# Side-chain replacements in a nanobody against a Roadblock/LC7 protein

The target was the Roadblock/LC7 domain-containing protein of Candidatus Sysuiplasma superficiale.

Target sequence: MAEGKTTNRKAEEKTLDRIVADAQLSSCSIVSKTGLLVAADSESTQKKETFAAMSAIVFSAAEALKNDVRDGKVTNIIASFESNRIIFVPINQNYILVGITKETGSESRSLKGMEEGASRLRKEAPWLN

Starting nanobody, numbered sequentially: QVQLQESGGGLVQAGDSLRLSCAASGRTFSTHFMGWFRQAPGKEREFVAASGSGGFQRDSVKGRFTISRNNAKNTVYLQMNSLKPEDTAVYYCVAFVLSIRSKGGQFRLRAYWGQGTQVTVSS

Predicted structure:
């Protein structure tokens, strides 16, 4: 059902390119909570389906933990690796915005830019519902 | 704070099966999920499979590898059937542990890695 509603990839790609620039990211993608890559920025090397699947697993684990503590909203997840961070921000009930920071970027700047980007996607891409 | 112990690797022939195990000890076992990555000589580490709310596998091992978990023992297993020489690698167990930041709703994810177990598949 969700896959049968695939929309104009070029429009999403352009929005993701704006988010990459605004949030000081090296890449940015829209991933479904079922693990499918929906869209990626125009220069992303992270178009692999394995990345999308791992992102959905991480997000679902956070949702499960929030349900256990009865305050069930995940606002963001930040995964720190040796030189980068991966930031996950929910777009809505079905989709996640996933960004990889630049090594020189500010975590707080990147998170803010991604939250603003997710809000923009909710308003401008109603098919993501 | 999470320690991982892999076992079950070894030298086998193409077509054989192996079962890898990874036991986790330390804090917060009931809320983290576990998985397997592998690294062949001269190549980058790559995802193999993970167990959480659902199982995920890379396409090249789909149908041959099965991931399962025993929550009572905090142990994840990787059943590897129909092994091929290209499956030769060091297999690393990973545990992903989520923690809540002070603002609620914000999470930090940490990855804990095992030391790896060698799987060698001869032709």
């Amino acid at each position: 059902m969700a896959e049968g509603k695939t929309t104009n990839r070029k429009a999403e790609e352009k929005t993701l390119d704006r988010i990459v620039a605004d949030a000081q990211l090296s890449s940015c993608s829209i991933v479904s909570k079922t693990g499918l890559l929906v869209a990626a920025d125009s220069e992303s090397t992270q178009k692999k389906e394995t990345f999308a699947a791992m992102s959905a697993i991480v997000f679902s684990a956070a949702e499960a933990l929030k349900n256990d503590v009865r305050d069930g909203k995940v606002t963001n997840i930040i995964a720190s690796f040796e030189s980068n961070r991966i930031i996950f921000v929910p777009i809505n009930q079905n989709y996640i915005l996933v960004g990889i920071t630049k090594e020189t970027g500010s975590e707080s700047r990147s998170l803010k830019g991604m939250e603003e980007g997710a809000s923009r996607l909710r308003k401008e891409a109603p098919w993501l519902n | 704070q999470v320690q991982l112990q892999e076992s079950g690797g070894g030298l086998v022939q193409a077509g054989d099966s192996l079962r890898l195990s990874c036991a986790a000890s330390g804090r917060t076992f009931s809320t983290h999920f576990m998985g397997w990555f592998r690294q062949a000589p001269g190549k980058e580490r790559e995802f193999v499979a993970a167990s959480g709310s659902g199982g995920f596998q890379r396409d090249s091992v789909k149908g041959r590898f099965t991931i399962s978990r025993n929550n009572a023992k905090n142990t994840v297993y990787l059943q590897m059937n129909s092994l091929k020489p290209e499956d030769t690698a060091v297999y690393y167990c990973v545990a992903f542990v989520l923690s809540i930041r002070s603002k609620g709703g914000q999470f930090r994810l940490r990855a804990y890695w095992g030391q790896g177990t060698q799987v060698t598949v001869s032709s």

None of these binders was made or assayed; all structures and outcomes were predictions.

## G105E/L109R

The first step, G105E/L109R, sent predicted binding sharply downward. In the binder's CDR3 loop, Gly105 had formed backbone hydrogen bonds with target strand residues Thr75 and Asn76, while Leu109 lay against target Val58 and Ala79. The variant could not be placed reliably. A charge among those nonpolar groups was a plausible cost, as was the loss of glycine's flexibility. The starting design remained the incumbent.

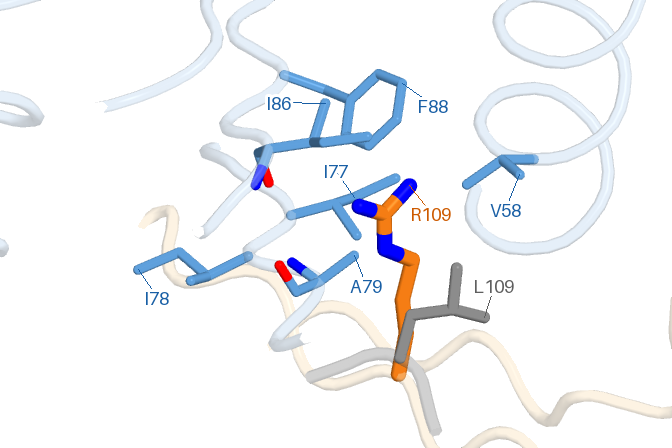
L109R is overlaid on the earlier pose, with the old side chain gray, the new one orange and target residues, including Val58 and Ala79, blue. The close-ups each come from a single predicted structure, whose polar contacts are dashed; the discussion ignores those that don't recur across predictions.

## F33T/G105F

F33T/G105F likely made a far poorer binder than the incumbent. Binder Phe33, in CDR1, had covered target helix residues Ile57, Val58 and Ala61. No dependable complex emerged. Threonine offered less nonpolar surface, and a ring at binder position 105 may have crowded the backbone pairing, but the effects were not separated.

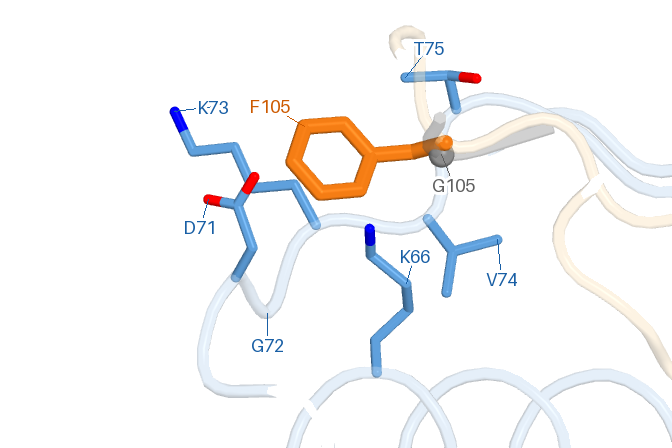
G105F is laid onto the earlier pose near target Lys73, Val74 and Thr75.

## G105R/R108Y

Modelling suggested that G105R/R108Y hindered recognition of the target. Binder Arg108 had rested on target Ile78 and formed a salt bridge with target Glu107. Tyrosine could not supply that charge, and the strand-pairing glycine was again removed. Either loss might have mattered, since the variant's placement was uncertain.

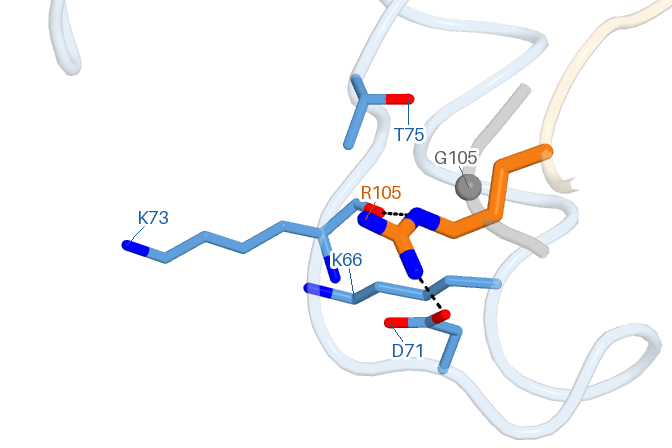
G105R appears with target Lys66, Asp71, Lys73 and Thr75.

## K103G/F107I

The K103G/F107I variant was predicted to bind better and became the incumbent. Binder Ile107 kept the backbone hydrogen bonds to target Asn76 and Ile78 and the packing against target Ala62, Lys66, Val74 and Ile77, giving up Leu65. Binder Ile100 now met target Leu65 and Lys66, and the backbone of binder Gly104 bonded to that lysine. Binder position 103 had no persistent contact before or after. Together, the smaller residues may have let the loop settle closer.

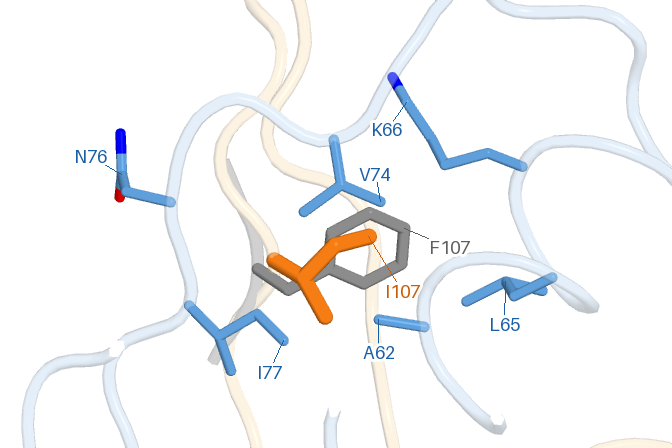
F107I is shown among target Ala62, Leu65, Lys66, Val74 and Ile77.

## F96T/R108E

With F96T/R108E, computed binding fell steeply. Binder Phe96 had touched target Met54 and Phe81, a nonpolar pair that threonine would probably cover poorly. Glutamate at binder position 108 might have relieved repulsion from target Arg85, but would have opposed target Glu107, the former salt-bridge partner. No reliable structure was available to check either inference.

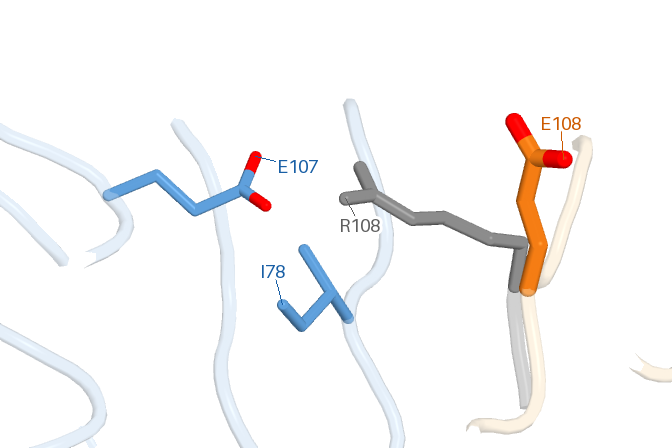
R108E is shown beside target Ile78 and Glu107.

## R58K/D59Q

R58K/D59Q left the binder likely on par with the incumbent, which was retained. In CDR2, Arg58 and Asp59 had only grazed target Ala53 and Glu49, respectively. The new lysine reached target Ile57, while the glutamine found no lasting partner. Binder Thr31 and Phe33 lost their respective contacts with target Leu65 and Ile57, perhaps cancelling the gain.

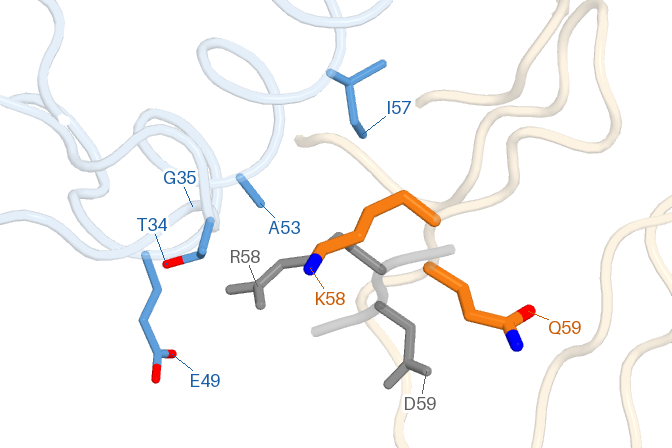
R58K/D59Q appears with target Glu49, Ala53 and Ile57.

## F33Y/F56N

The model suggested that F33Y/F56N had little effect on recognition, and the pair was not kept. Binder Tyr33 met target Ile57 and Ala61 as phenylalanine had. Binder Asn56 gave up packing against target Ile57 and merely brushed target Ser60, while binder Phe47 left target Met54. These losses appeared tolerable.

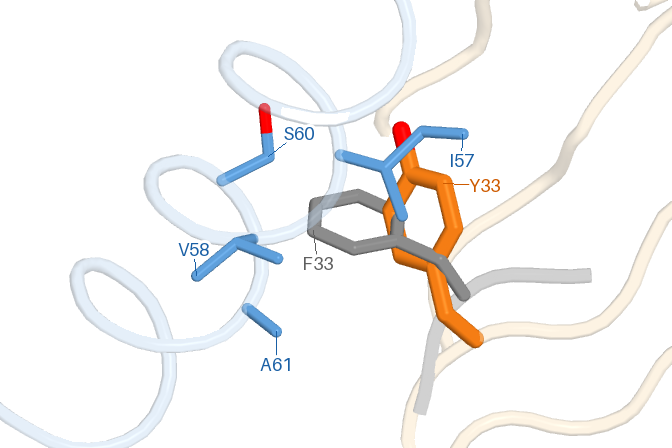
F33Y is shown against target Ile57, Val58, Ser60 and Ala61.

## F96Y/L109E

For F96Y/L109E, the interface was predicted to be much weaker, and no clear binding geometry was found. The step added a hydroxyl to the ring facing target Met54 and Phe81, and put a carboxylate where leucine had met target Val58 and Ala79. Stripping water from polar groups without providing partners is costly, which may explain the result.

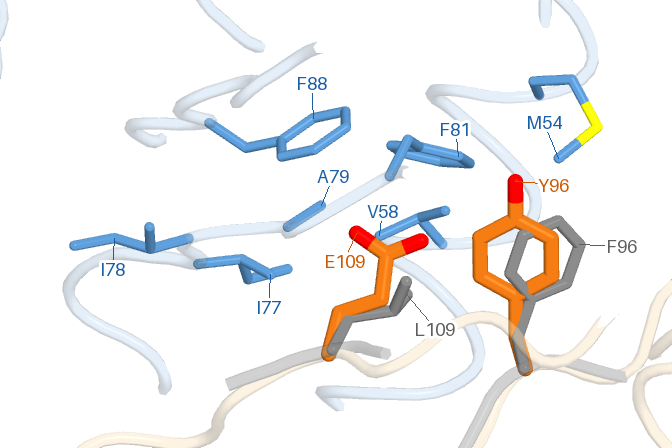
F96Y/L109E is overlaid on the earlier pose near target Met54, Val58, Ala79 and Phe81.

## L98Y/Q106T

L98Y/Q106T moved predicted binding in neither direction, so the incumbent stayed. Binder Leu98 had contacted target Ala61 and Ala62; tyrosine lay against target Leu65 instead. Binder Thr106 preserved glutamine's hydrogen bond to target Asn76 and its packing with target Asn76 and Ile78. The nanobody shifted, gaining contacts at target Ala56 and Ile77 and shedding others at Met54 and Leu65, apparently an even exchange.

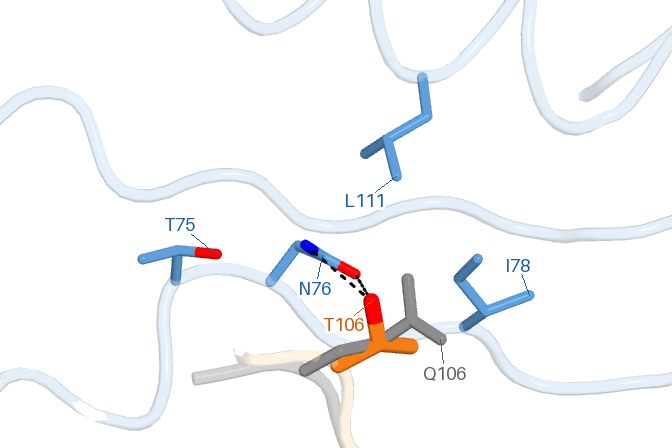
Q106T appears with target Thr75, Asn76, Ile78 and Leu111.

## R108K/R110V

A binder carrying R108K/R110V was expected to be far poorer than the incumbent, and its position on the target was unresolved. Lysine conserved the charge facing target Glu107, and binder Arg110 had held no stable contact, so the contacts did not readily explain so large a loss. Arginine's particular reach or hydrogen bonding may have mattered.

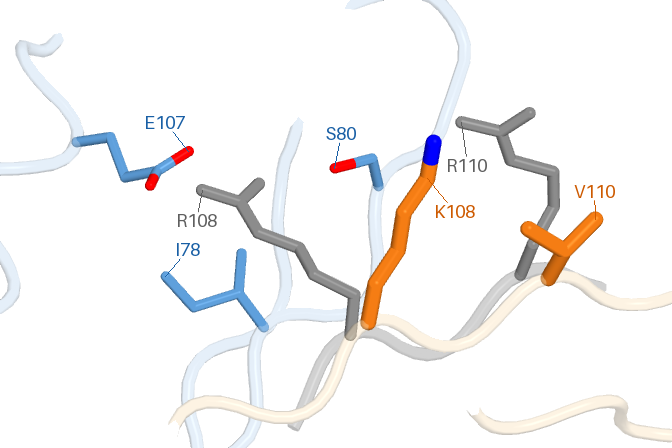
R108K/R110V is shown near target Ile78, Ser80 and Glu107.

## I100P/G104T

Modelling indicated that I100P/G104T enhanced recognition, and both replacements were carried forward. Binder Ile100 had touched target Leu65, Lys66 and Val69; proline touched target Leu65 and Asp68. Binder position 104 exchanged its hydrogen bond to target Lys66 for a backbone pairing with target Arg70. Nearby packing also rearranged, with binder Phe56 gaining target Ser60 and binder Leu98 gaining target Leu65. Both new residues restrict backbone motion and may have steadied the loop.

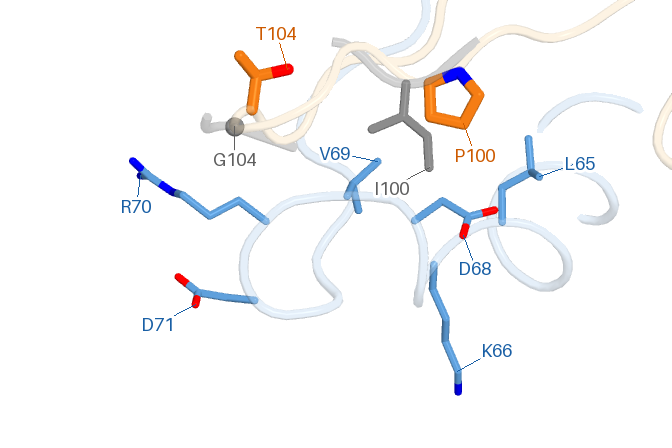
I100P/G104T appears with target Leu65, Lys66, Asp68 and Arg70.

## R58N/G103L

The R58N/G103L variant was computed to bind about as well as the incumbent and was set aside. Asparagine lost the arginine's faint contacts with target Lys33, Thr34 and Ala56, while leucine, like glycine, only skimmed target Arg70. Both binder positions seemed peripheral in this design.

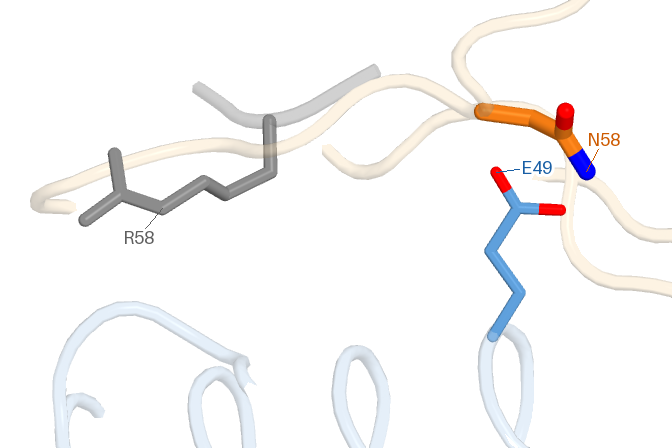
R58N is shown near target Glu49, with the old binder laid onto the new pose.

## Q106M/I107M

Predicted binding dropped heavily with Q106M/I107M. Binder Met106 still lay against target Asn76 and Ile78 but lost the hydrogen bond to Asn76. Binder Met107 retained the backbone pairing and target Leu65, trading target Val74 for Ala62 and Ile77. The missing hydrogen bond, which threonine had preserved, was one possible cause; the cost of ordering a flexible methionine in place of isoleucine was another.

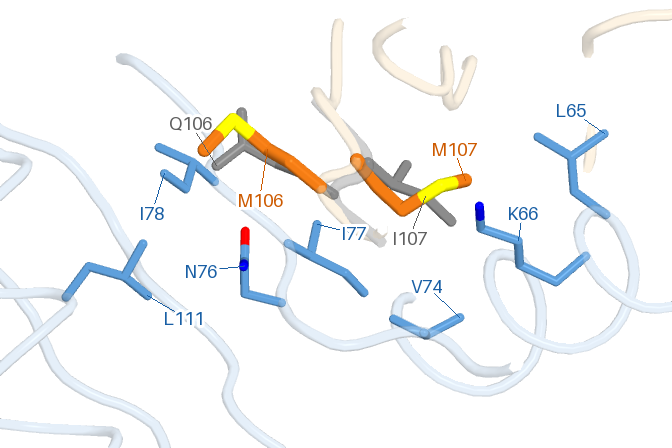
Q106M/I107M is shown among target Leu65, Val74, Asn76, Ile77 and Ile78.

## R58Q/G105Y

R58Q/G105Y likely produced a much poorer binder, for which no trustworthy arrangement emerged. Binder position 58 had tolerated lysine and asparagine, so suspicion fell on the loss of Gly105. Its close pairing with target Thr75 and Asn76 may have left little room for a side chain, although no step changed this glycine alone.

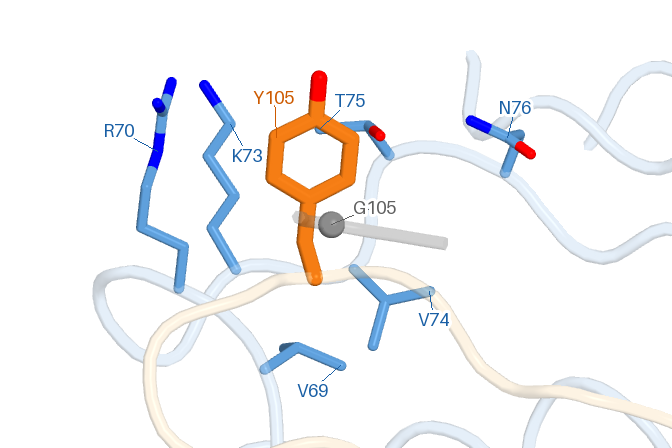
G105Y is overlaid on the earlier pose beside target Val74, Thr75 and Asn76.

## P100L/Q106L

The model suggested that P100L/Q106L severely hindered recognition, leaving the complex ill defined. One leucine removed proline's constraint beside target Leu65 and Asp68. The other, like methionine earlier, could not reproduce glutamine's hydrogen bond to target Asn76. Either could have contributed.

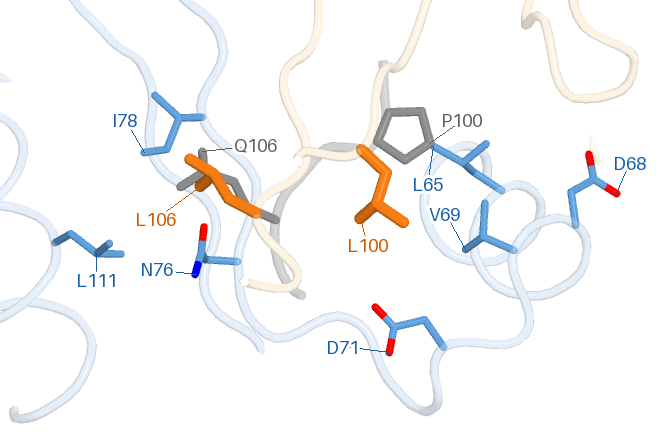
P100L/Q106L appears with target Leu65, Asp68, Asn76 and Ile78.

## F33V/S53A

For F33V/S53A, the interface was predicted to bind better, giving a new incumbent. Binder Phe33 had spanned target Ile57, Ser60 and Ala61; valine kept only Ile57. Binder position 53 made no sustained contact in either form. Binder His32 took over from Thr31 at target Leu65, and binder Phe47 and Arg58 gained target Met54 and Ile57, respectively. Removing the ring may have let its neighbours approach the helix.

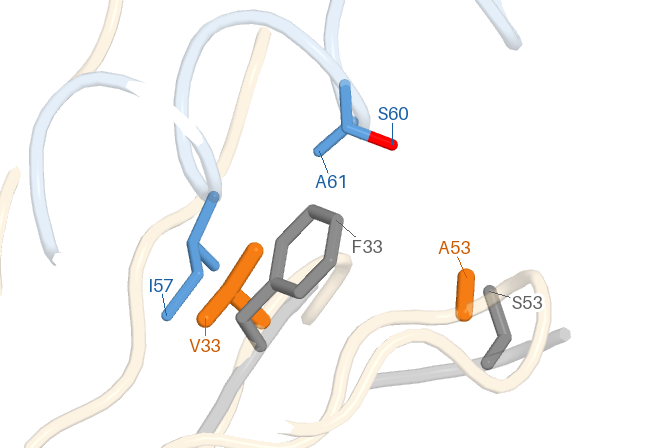
F33V/S53A is shown with target Ile57, Ser60 and Ala61.

## T31V/F56Y

T31V/F56Y moved predicted binding upward and was adopted. Binder Tyr56 lay against target Ile57 and Ser60 just as phenylalanine had, and neither residue at binder position 31 engaged the target consistently. The contacts did not explain the gain.

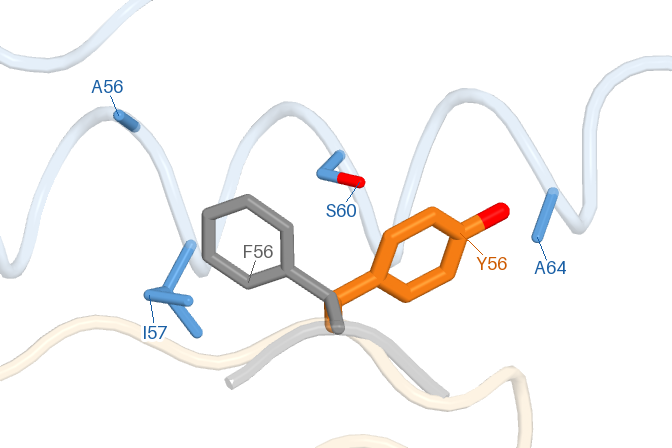
F56Y appears beside target Ala56, Ile57, Ser60 and Ala64.

## G103W/L109N

G103W/L109N likely gave a poorer binder than the incumbent. Binder Trp103, despite its size, scarcely reached target Arg70. Binder Asn109 kept the backbone bonds to target Ile78 and Ser80 and the contact with target Ala79, but lost target Val58. Binder Phe47 and Ala111 also parted from target Met54 and Phe81. A new backbone bond between binder Ser102 and target Arg70 apparently could not offset the lost nonpolar packing.

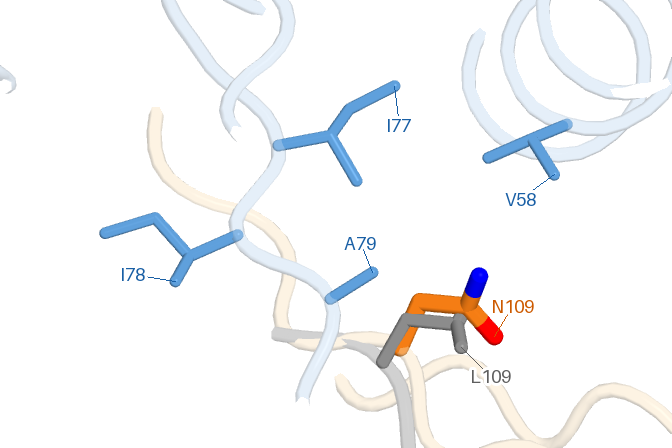
L109N is shown with target Val58, Ile77, Ile78 and Ala79.

## The resulting design

The best design combined T31V/F33V/S53A/F56Y/I100P/K103G/G104T/F107I. It was predicted to bind far better than the starting nanobody, through a confidently modelled interface.

Final sequence: QVQLQESGGGLVQAGDSLRLSCAASGRTFSVHVMGWFRQAPGKEREFVAASGAGGYQRDSVKGRFTISRNNAKNTVYLQMNSLKPEDTAVYYCVAFVLSPRSGTGQIRLRAYWGQGTQVTVSS

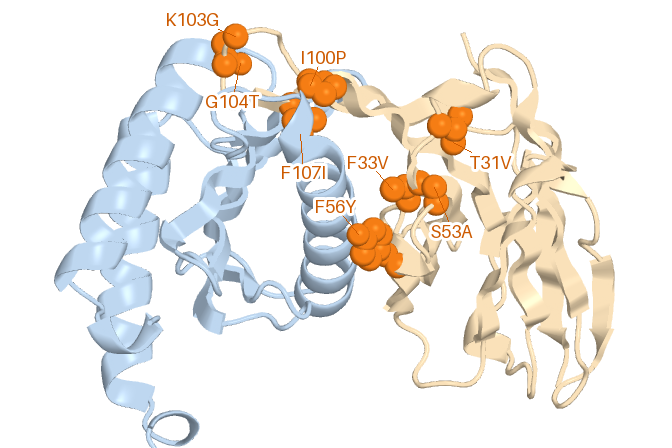
The final complex shows the target in pale blue and the binder in pale orange, with side chains that differ from the start as orange spheres.

## What the target asked of a binder

The predictions favored a CDR3 whose residues 105 to 109 paired with the target strand from Thr75 to Ser80. On the binder, that meant glycine at 105, a hydrogen-bonding glutamine or threonine at 106, isoleucine at 107, arginine at 108 facing target Glu107, and leucine at 109 against target Val58 and Ala79.

Around this segment they favored nonpolar cover: binder Phe96 at target Val58 and Phe81, binder Leu98 and Pro100 at target Leu65, and binder Val33, Phe47 and Tyr56 around target Ile57. Binder positions 58 and 59 appeared permissive.

The changes to avoid, as predicted, were large side chains at binder position 105, polar or charged groups at 96 and 109, nonpolar residues at 106, and loss of arginine at 108. Because every step made two replacements, each of these single-position preferences remained an inference.